Designing a minibinder for a plant UBC core domain

The target is a UBC core domain-containing protein from Pentapetalae. The site is a beta strand, its neighbors in the sheet and an adjacent helix.

Target sequence: MDDGDDIYMRSWTGTIIGPHNSVHEGRIYQLKLFCDKDYPEKPPTVRFHSRVNMTCVNHETGVVEPKKFGILANWQREYTMEDILTQLKKEMAAPHNRKLVQPPEGTYF

Starting binder, 72 residues: QDNWIFLKREDYPNREIHIKIFVDDKSEDAEEKILSLIYLVLPLEDIDDVDIKFEFIDTPDRKYYDVIIKLR

Predicted complex (target, then binder):
Amino acid sequence: MDDGDDIYMRSWTGTIIGPHNSVHEGRIYQLKLFCDKDYPEKPPTVRFHSRVNMTCVNHETGVVEPKKFGILANWQREYTMEDILTQLKKEMAAPHNRKLVQPPEGTYF
Amino acid sequence: QDNWIFLKREDYPNREIHIKIFVDDKSEDAEEKILSLIYLVLPLEDIDDVDIKFEFIDTPDRKYYDVIIKLR
Repeated sequence: MDDGDDIYMRSWTGTIIGPHNSVHEGRIYQLKLFCDKDYPEKPPTVRFHSRVNMTCVNHETGVVEPKKFGILANWQREYTMEDILTQLKKEMAAPHNRKLVQPPEGTYF
Repeated sequence: QDNWIFLKREDYPNREIHIKIFVDDKSEDAEEKILSLIYLVLPLEDIDDVDIKFEFIDTPDRKYYDVIIKLR
């Protein structure tokens, strides 16, 4: 169960800025995070709205696939949505993502 | 380049938008930069009166600006 400052959160928009030393650099990425009744025991559903090419992101839907993204695959109830966004930003700069050809900026799933 | 992450709640009542912007540390020009990013991300240019308040929150675990935007 969340603490008092997040008691009504069901749907959130996250924004991250593409990290330095990657093809994502400077681009603004918007994501949807949805917390159902099982949050925080279960992770939120995470979906990119801004188009992105990353190994953990489904190219048709923008969904961050839990089995391909460690924090969601090994979720613990004390993790937060900001932890998820932080790890996604780090994942963009990982060797397997940092040079991937990206969709045009300003396009959406 | 700043290492900022925005979290915005979608269903806030009373014509308010609440954003948490996570940062590594407080900076002197943070409010100006955050304001610029807010106008890039949110469609606020067409709204006559927008009131924006910033509060810096410093806890042992994390540091962030709590931003409240009131639409009139």

The binder's first strand pairs with the target's at T13 and T15, while its side chains reach toward target helix residues M81, E82, L85 and T86. Every mutation is in the binder and is made on the best design so far, called the parent. All structures and effects here come from computed predictions, not from measurements.

1. Binder L7, in the first strand, rests against target W12, M81 and E82. Is L7F predicted to be beneficial, detrimental or neutral? Result: Detrimental. The binder can no longer be placed reliably on the target. The ring may be too bulky for the space between the target's strand and helix.

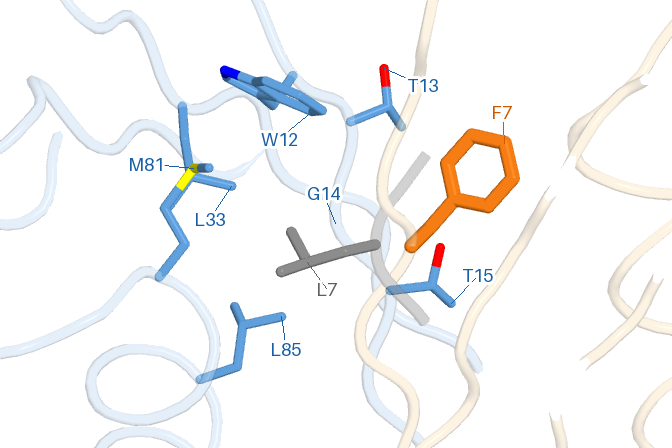
L7F beside target W12, M81 and L85, with the old side chain gray, the new one orange and target residues blue. Only one of the repeated predictions is pictured each time, with dashes for its possible hydrogen bonds; the description keeps to bonds found in a majority of the models.

2. Binder E10, in the loop after that strand, makes no lasting target contact. Does E10D make the modelled association less stable? Result: No, it becomes more stable, and this is the new parent. D10 pairs its backbone with target S11, hydrogen-bonds to S11, T13 and the W12 backbone, and forms a salt bridge with K32, although binder L37 loses its packing against target I17. The shorter side chain probably puts its oxygens where the target strand can use them.

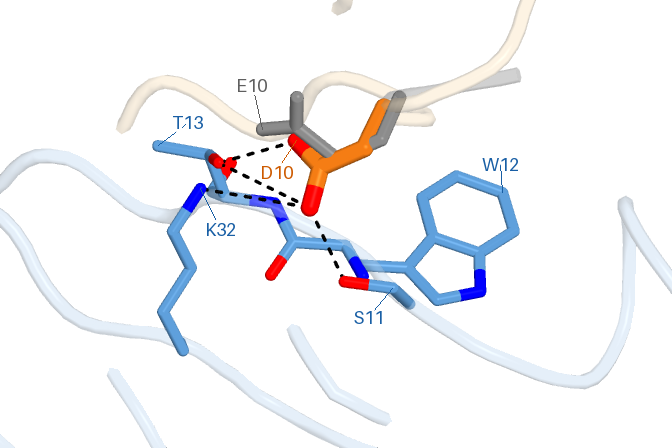
E10D with target S11, W12, T13 and K32.

3. Binder loop residue D2 has no persistent partner, while F6 lies against target T15 and pairs with its backbone. Going by the prediction, would I regret ordering D2S+F6Y? Result: Probably; computed binding gets worse. S2 grazes target K89 and Y6 keeps the T15 contacts. These contacts do not explain the loss, and either mutation could be responsible.

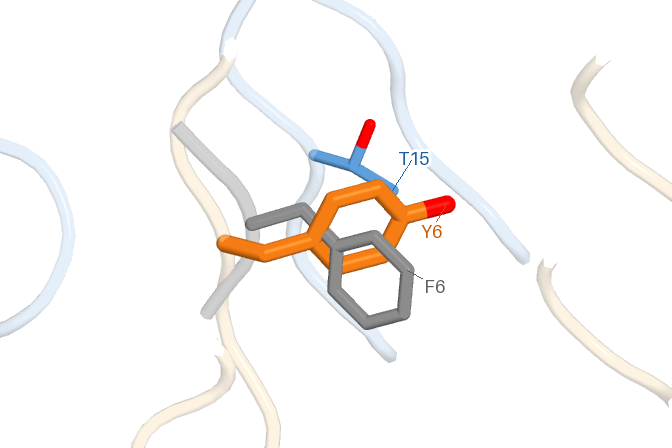
F6Y with target T15.

4. In the parent, binder L7 nestles against target W12 and M81. If we make L7W, do we lose predicted affinity? Result: Yes, it falls, and the binding arrangement becomes uncertain. As with phenylalanine, a large, rigid ring seems not to fit here.

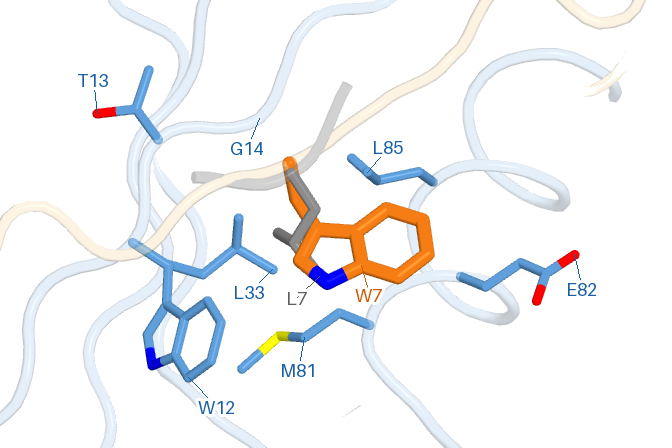
L7W among target W12, L33, M81, E82 and L85.

5. Binder R62, in the fourth strand, forms a salt bridge with target E82. Is R62F an improvement over the parent in predicted binding? Result: No, it is a step backward. F62 finds no stable partner, and binder I5 loses contact with target I16. This acidic part of the helix likely favors a positive charge over a nonpolar ring.

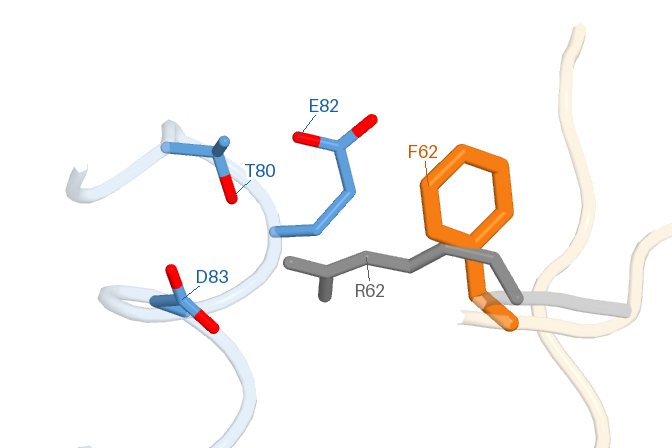
R62F with target T80, E82 and D83.

6. Binder L37, in the first helix, only brushes target I17 and I28. Which label fits the prediction for L37N: beneficial, detrimental or neutral? Result: Detrimental. No dependable placement emerges. A polar amide may suit these isoleucines poorly, or it may unsettle the binder's own helix.

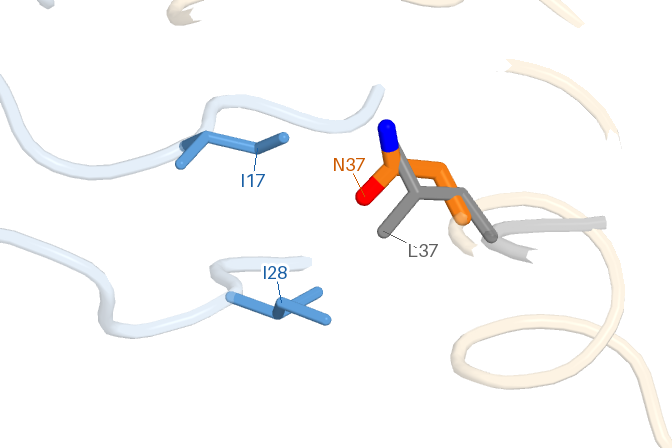
L37N with target I17 and I28.

7. Binder L7 sits against target W12 and M81. Is L7M expected to destabilize the association? Result: Yes, the modelled complex is less stable. M7 touches target M81, E82 and L85 but leaves W12, and binder D2 gains a backbone hydrogen bond to target K89. Since both rings also fare worse, leucine's compact, branched shape seems to matter beyond its hydrophobicity.

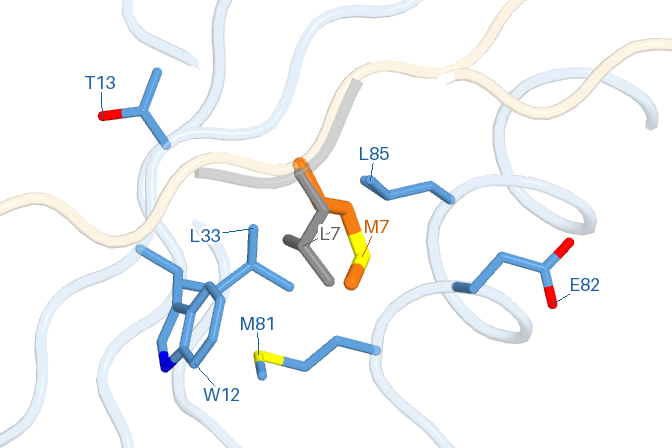
L7M with target W12, M81, E82 and L85.

8. Binder F22, in the second strand, leans on target E82. Is F22H an order I would regret, as far as modelled binding goes? Result: Not really; predicted binding is about the same, and the parent stays. H22 keeps the contact, and binder L7 now touches E82 too. A more polar ring apparently serves as well beside this charged residue.

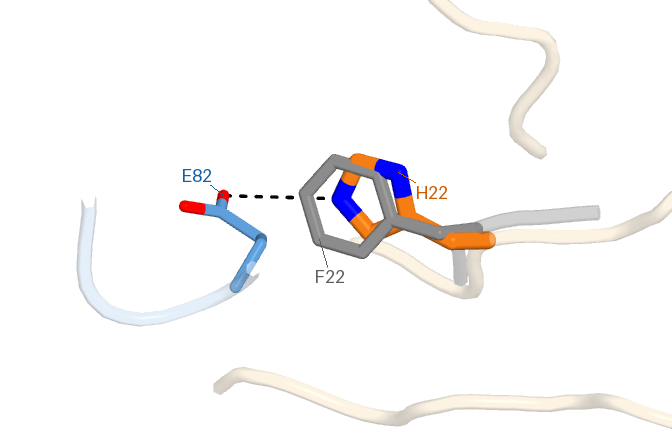
F22H with target E82.

9. Binder I5, in the first strand, contacts target I16, L85 and T86. Does I5A cost us predicted affinity? Result: Yes, it drops. A5 reaches only L85. New contacts elsewhere do not compensate: binder W4 pairs with the target I17 backbone, L7 meets target L85, and D11 forms a salt bridge with target R10. Alanine is probably too small to span the gap from strand to helix.

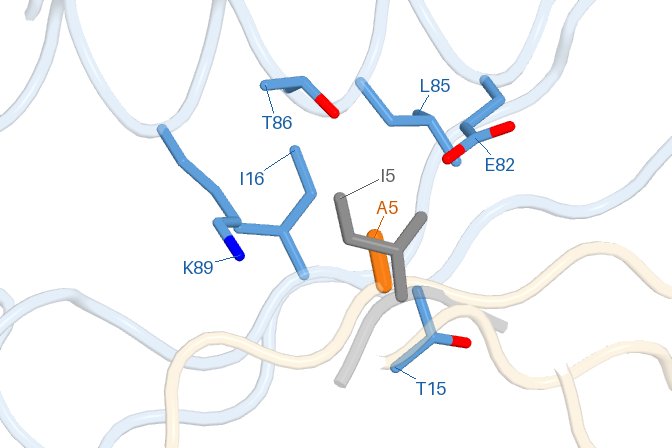
I5A with target I16, L85, T86 and K89.

10. Binder F6 covers target T15 and hydrogen-bonds to it backbone to backbone. Does F6M improve on the parent's computed binding? Result: Yes, it is an improvement and becomes the parent. M6 makes the same contacts, so they leave the gain unexplained. A slim, flexible chain may settle over the threonine more easily than a ring.

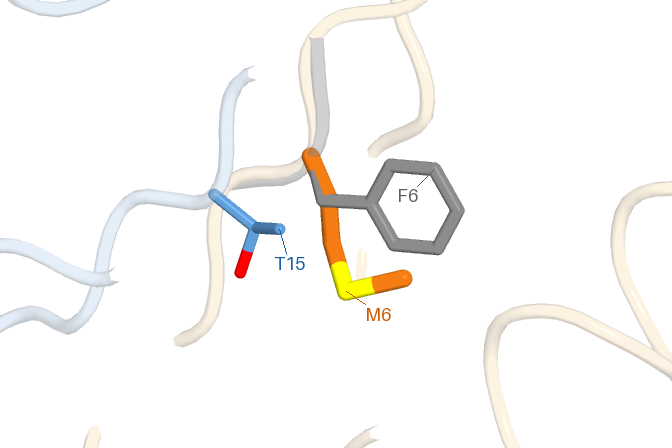
F6M with target T15.

11. Binder K8 pairs with the target T13 backbone, while R9 rests on target W12, close to the like charge of target R10. Is K8F+R9P beneficial, detrimental or neutral in the model? Result: Beneficial, and both mutations are carried forward. F8 keeps the pairing and adds packing against T13, while P9 keeps W12 without the nearby charge clash. Better packing, less repulsion or both could account for the gain.

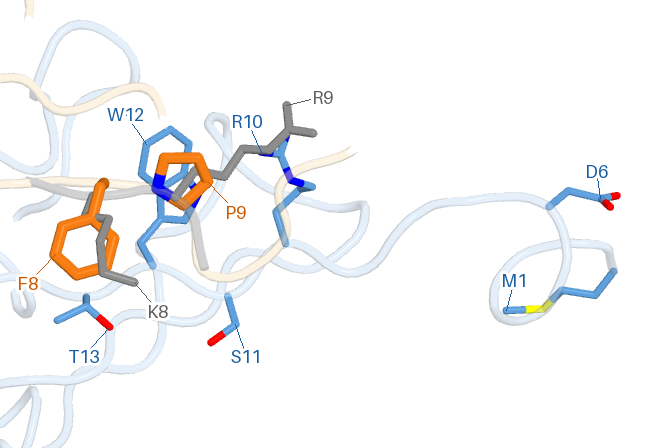
K8F+R9P with target R10, S11, W12 and T13.

12. Binder D10 hydrogen-bonds to target S11 and T13, lies against S11 and W12, and forms a salt bridge with K32. Does D10N weaken the predicted association? Result: No, stability is about the same, and D10 stays. N10 loses the salt bridge and the bond to the T13 backbone but keeps the rest, while binder L37 gains packing against target I28. A short, hydrogen-bonding side chain seems to count for more than the charge.

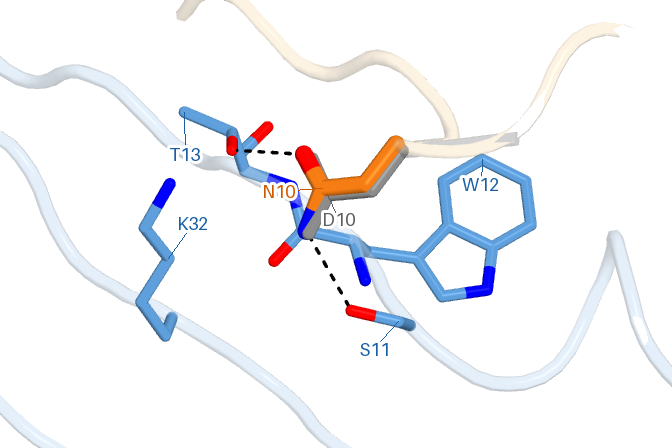
D10N with target S11, W12, T13 and K32.

13. Binder D2 makes only glancing contact with target I17. Would the prediction make me regret ordering D2L? Result: Very probably; computed binding gets much worse. L2 has no lasting target contact. Losing so faint an interaction does not explain so large a drop.

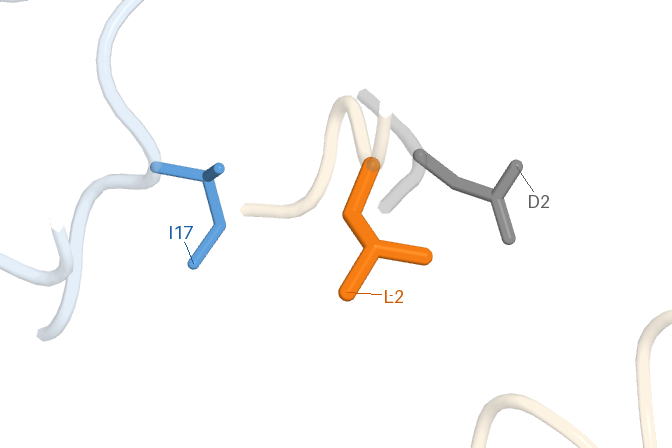
D2L with target I17.

14. Binder I5 now touches target I16, L85, T86 and K89, and P9 rests on target W12. With I5A+P9E, do we lose modelled affinity? Result: Yes, it falls sharply. A5 retains only L85, although E9 keeps W12 and forms a salt bridge with target R10, and binder W4 gains a backbone hydrogen bond to target K89. I5A is unfavorable alone in trial 9, so it likely contributes, but the share due to P9E is unknown.

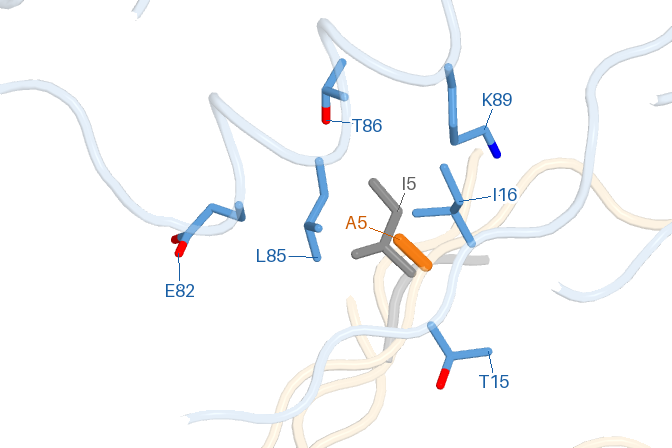
I5A with target I16, L85, T86 and K89.

15. Binder D10 has polar contacts with target S11, T13 and K32, and packs against S11 and W12. Is D10V predicted to bind better than the parent? Result: No, it is a step backward. V10 keeps the packing and the backbone pairing with S11 but loses the other polar contacts. Given that asparagine is tolerated, the missing hydrogen bonds are the likelier cause.

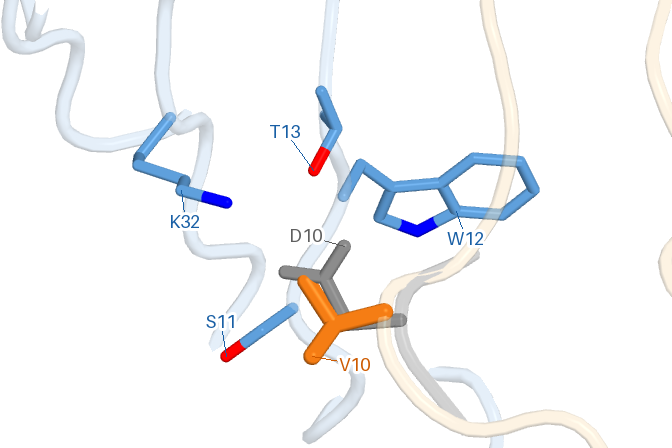
D10V with target S11, W12, T13 and K32.

16. Binder loop residue N3 hydrogen-bonds to target K89, and F22 lies against target E82. Is the computed effect of N3H+F22G beneficial, detrimental or neutral? Result: Strongly detrimental, with no trustworthy placement of the binder. Glycine removes a ring and may loosen the second strand, while histidine may disrupt the K89 bond. The two effects cannot be separated.

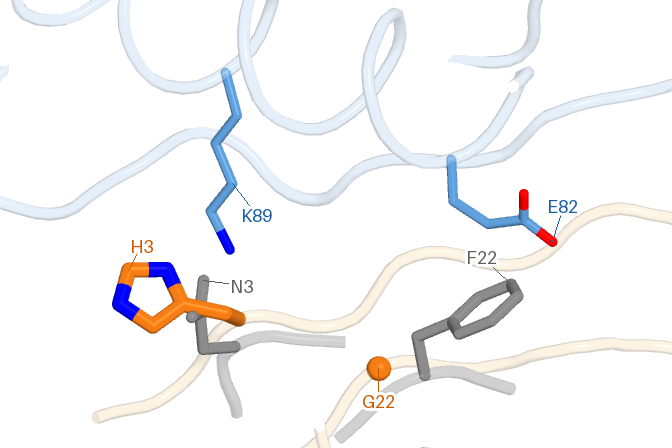
N3H+F22G with target E82 and K89.

17. Binder M6 pairs with the target T15 backbone. Does M6Y make the predicted complex less stable? Result: Yes, far less stable, and its arrangement becomes uncertain. Together with trials 3 and 10, this suggests that a flexible chain suits the position better than a ring, particularly one carrying a hydroxyl.

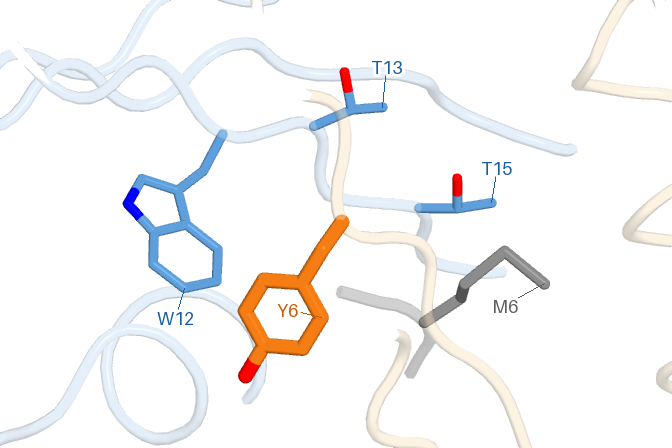
The M6Y variant laid onto the parent's pose, with target W12, T13 and T15.

18. Binder F8 lies over target T13 and pairs with its backbone. On predicted binding, would I regret ordering F8L? Result: Very probably; it gets much worse. L8 keeps both kinds of contact, but binder I5 loses target I16. The broad ring may help seat the whole strand, though the contacts hardly account for the size of the loss.

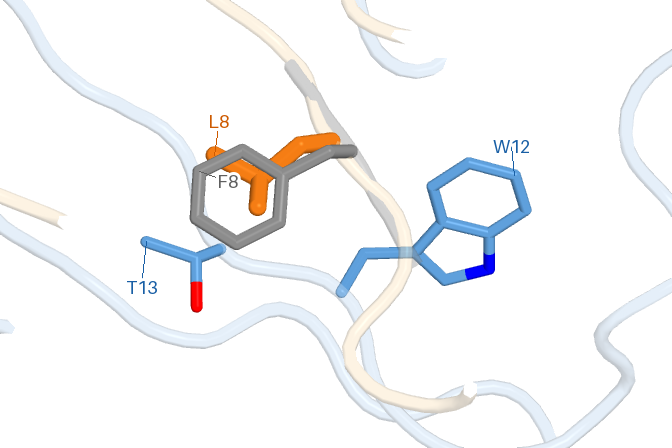
F8L with target W12 and T13.

19. Binder W4, just before the first strand, lightly brushes target T15, I16, I17 and K89. If we make W4M, does expected affinity fall? Result: No, it rises, and the mutation is kept. M4 touches the same residues just as lightly, while binder L37 gains packing against target I28 and V41 against target Q30. Removing the bulky ring may let the binder's helix settle onto the sheet.

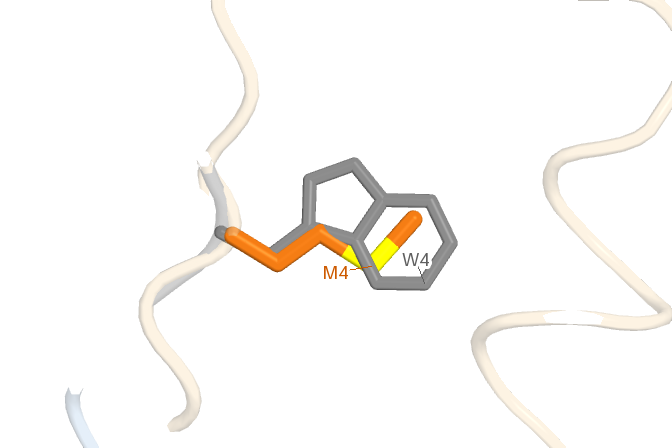
W4M, with no target residue close enough to be drawn.

The best design overall carries W4M+F6M+K8F+R9P+E10D. It is predicted to bind far better than the starting binder, with a confidently modelled interface.

Final sequence: QDNMIMLFPDDYPNREIHIKIFVDDKSEDAEEKILSLIYLVLPLEDIDDVDIKFEFIDTPDRKYYDVIIKLR

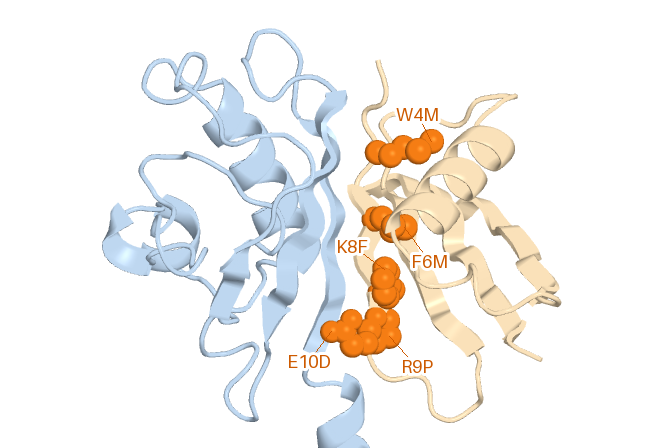
The final complex, with the target pale blue, the binder pale orange and side chains that differ from the start as orange spheres.

What does this target want? The predictions favor a binder strand whose positions 6, 8 and 10 pair with the backbone of target T15, T13 and S11. On one face, they favor isoleucine at 5 against target I16, L85 and T86, and leucine at 7 against target W12 and M81. On the other, they favor methionine at 6 and phenylalanine at 8. Proline at 9 fits against target W12, though its own benefit is not isolated. Position 10 does best with a short hydrogen-bonding residue, aspartate or asparagine.

Around that strand, the models favor arginine at binder position 62 facing target E82 and D83, phenylalanine or histidine at 22, leucine at 37 against target I28, and methionine over tryptophan at 4. They argue against leucine at 2 or 8, alanine at 5, tyrosine at 6, rings or methionine at 7, glutamate or valine at 10, asparagine at 37 and phenylalanine at 62.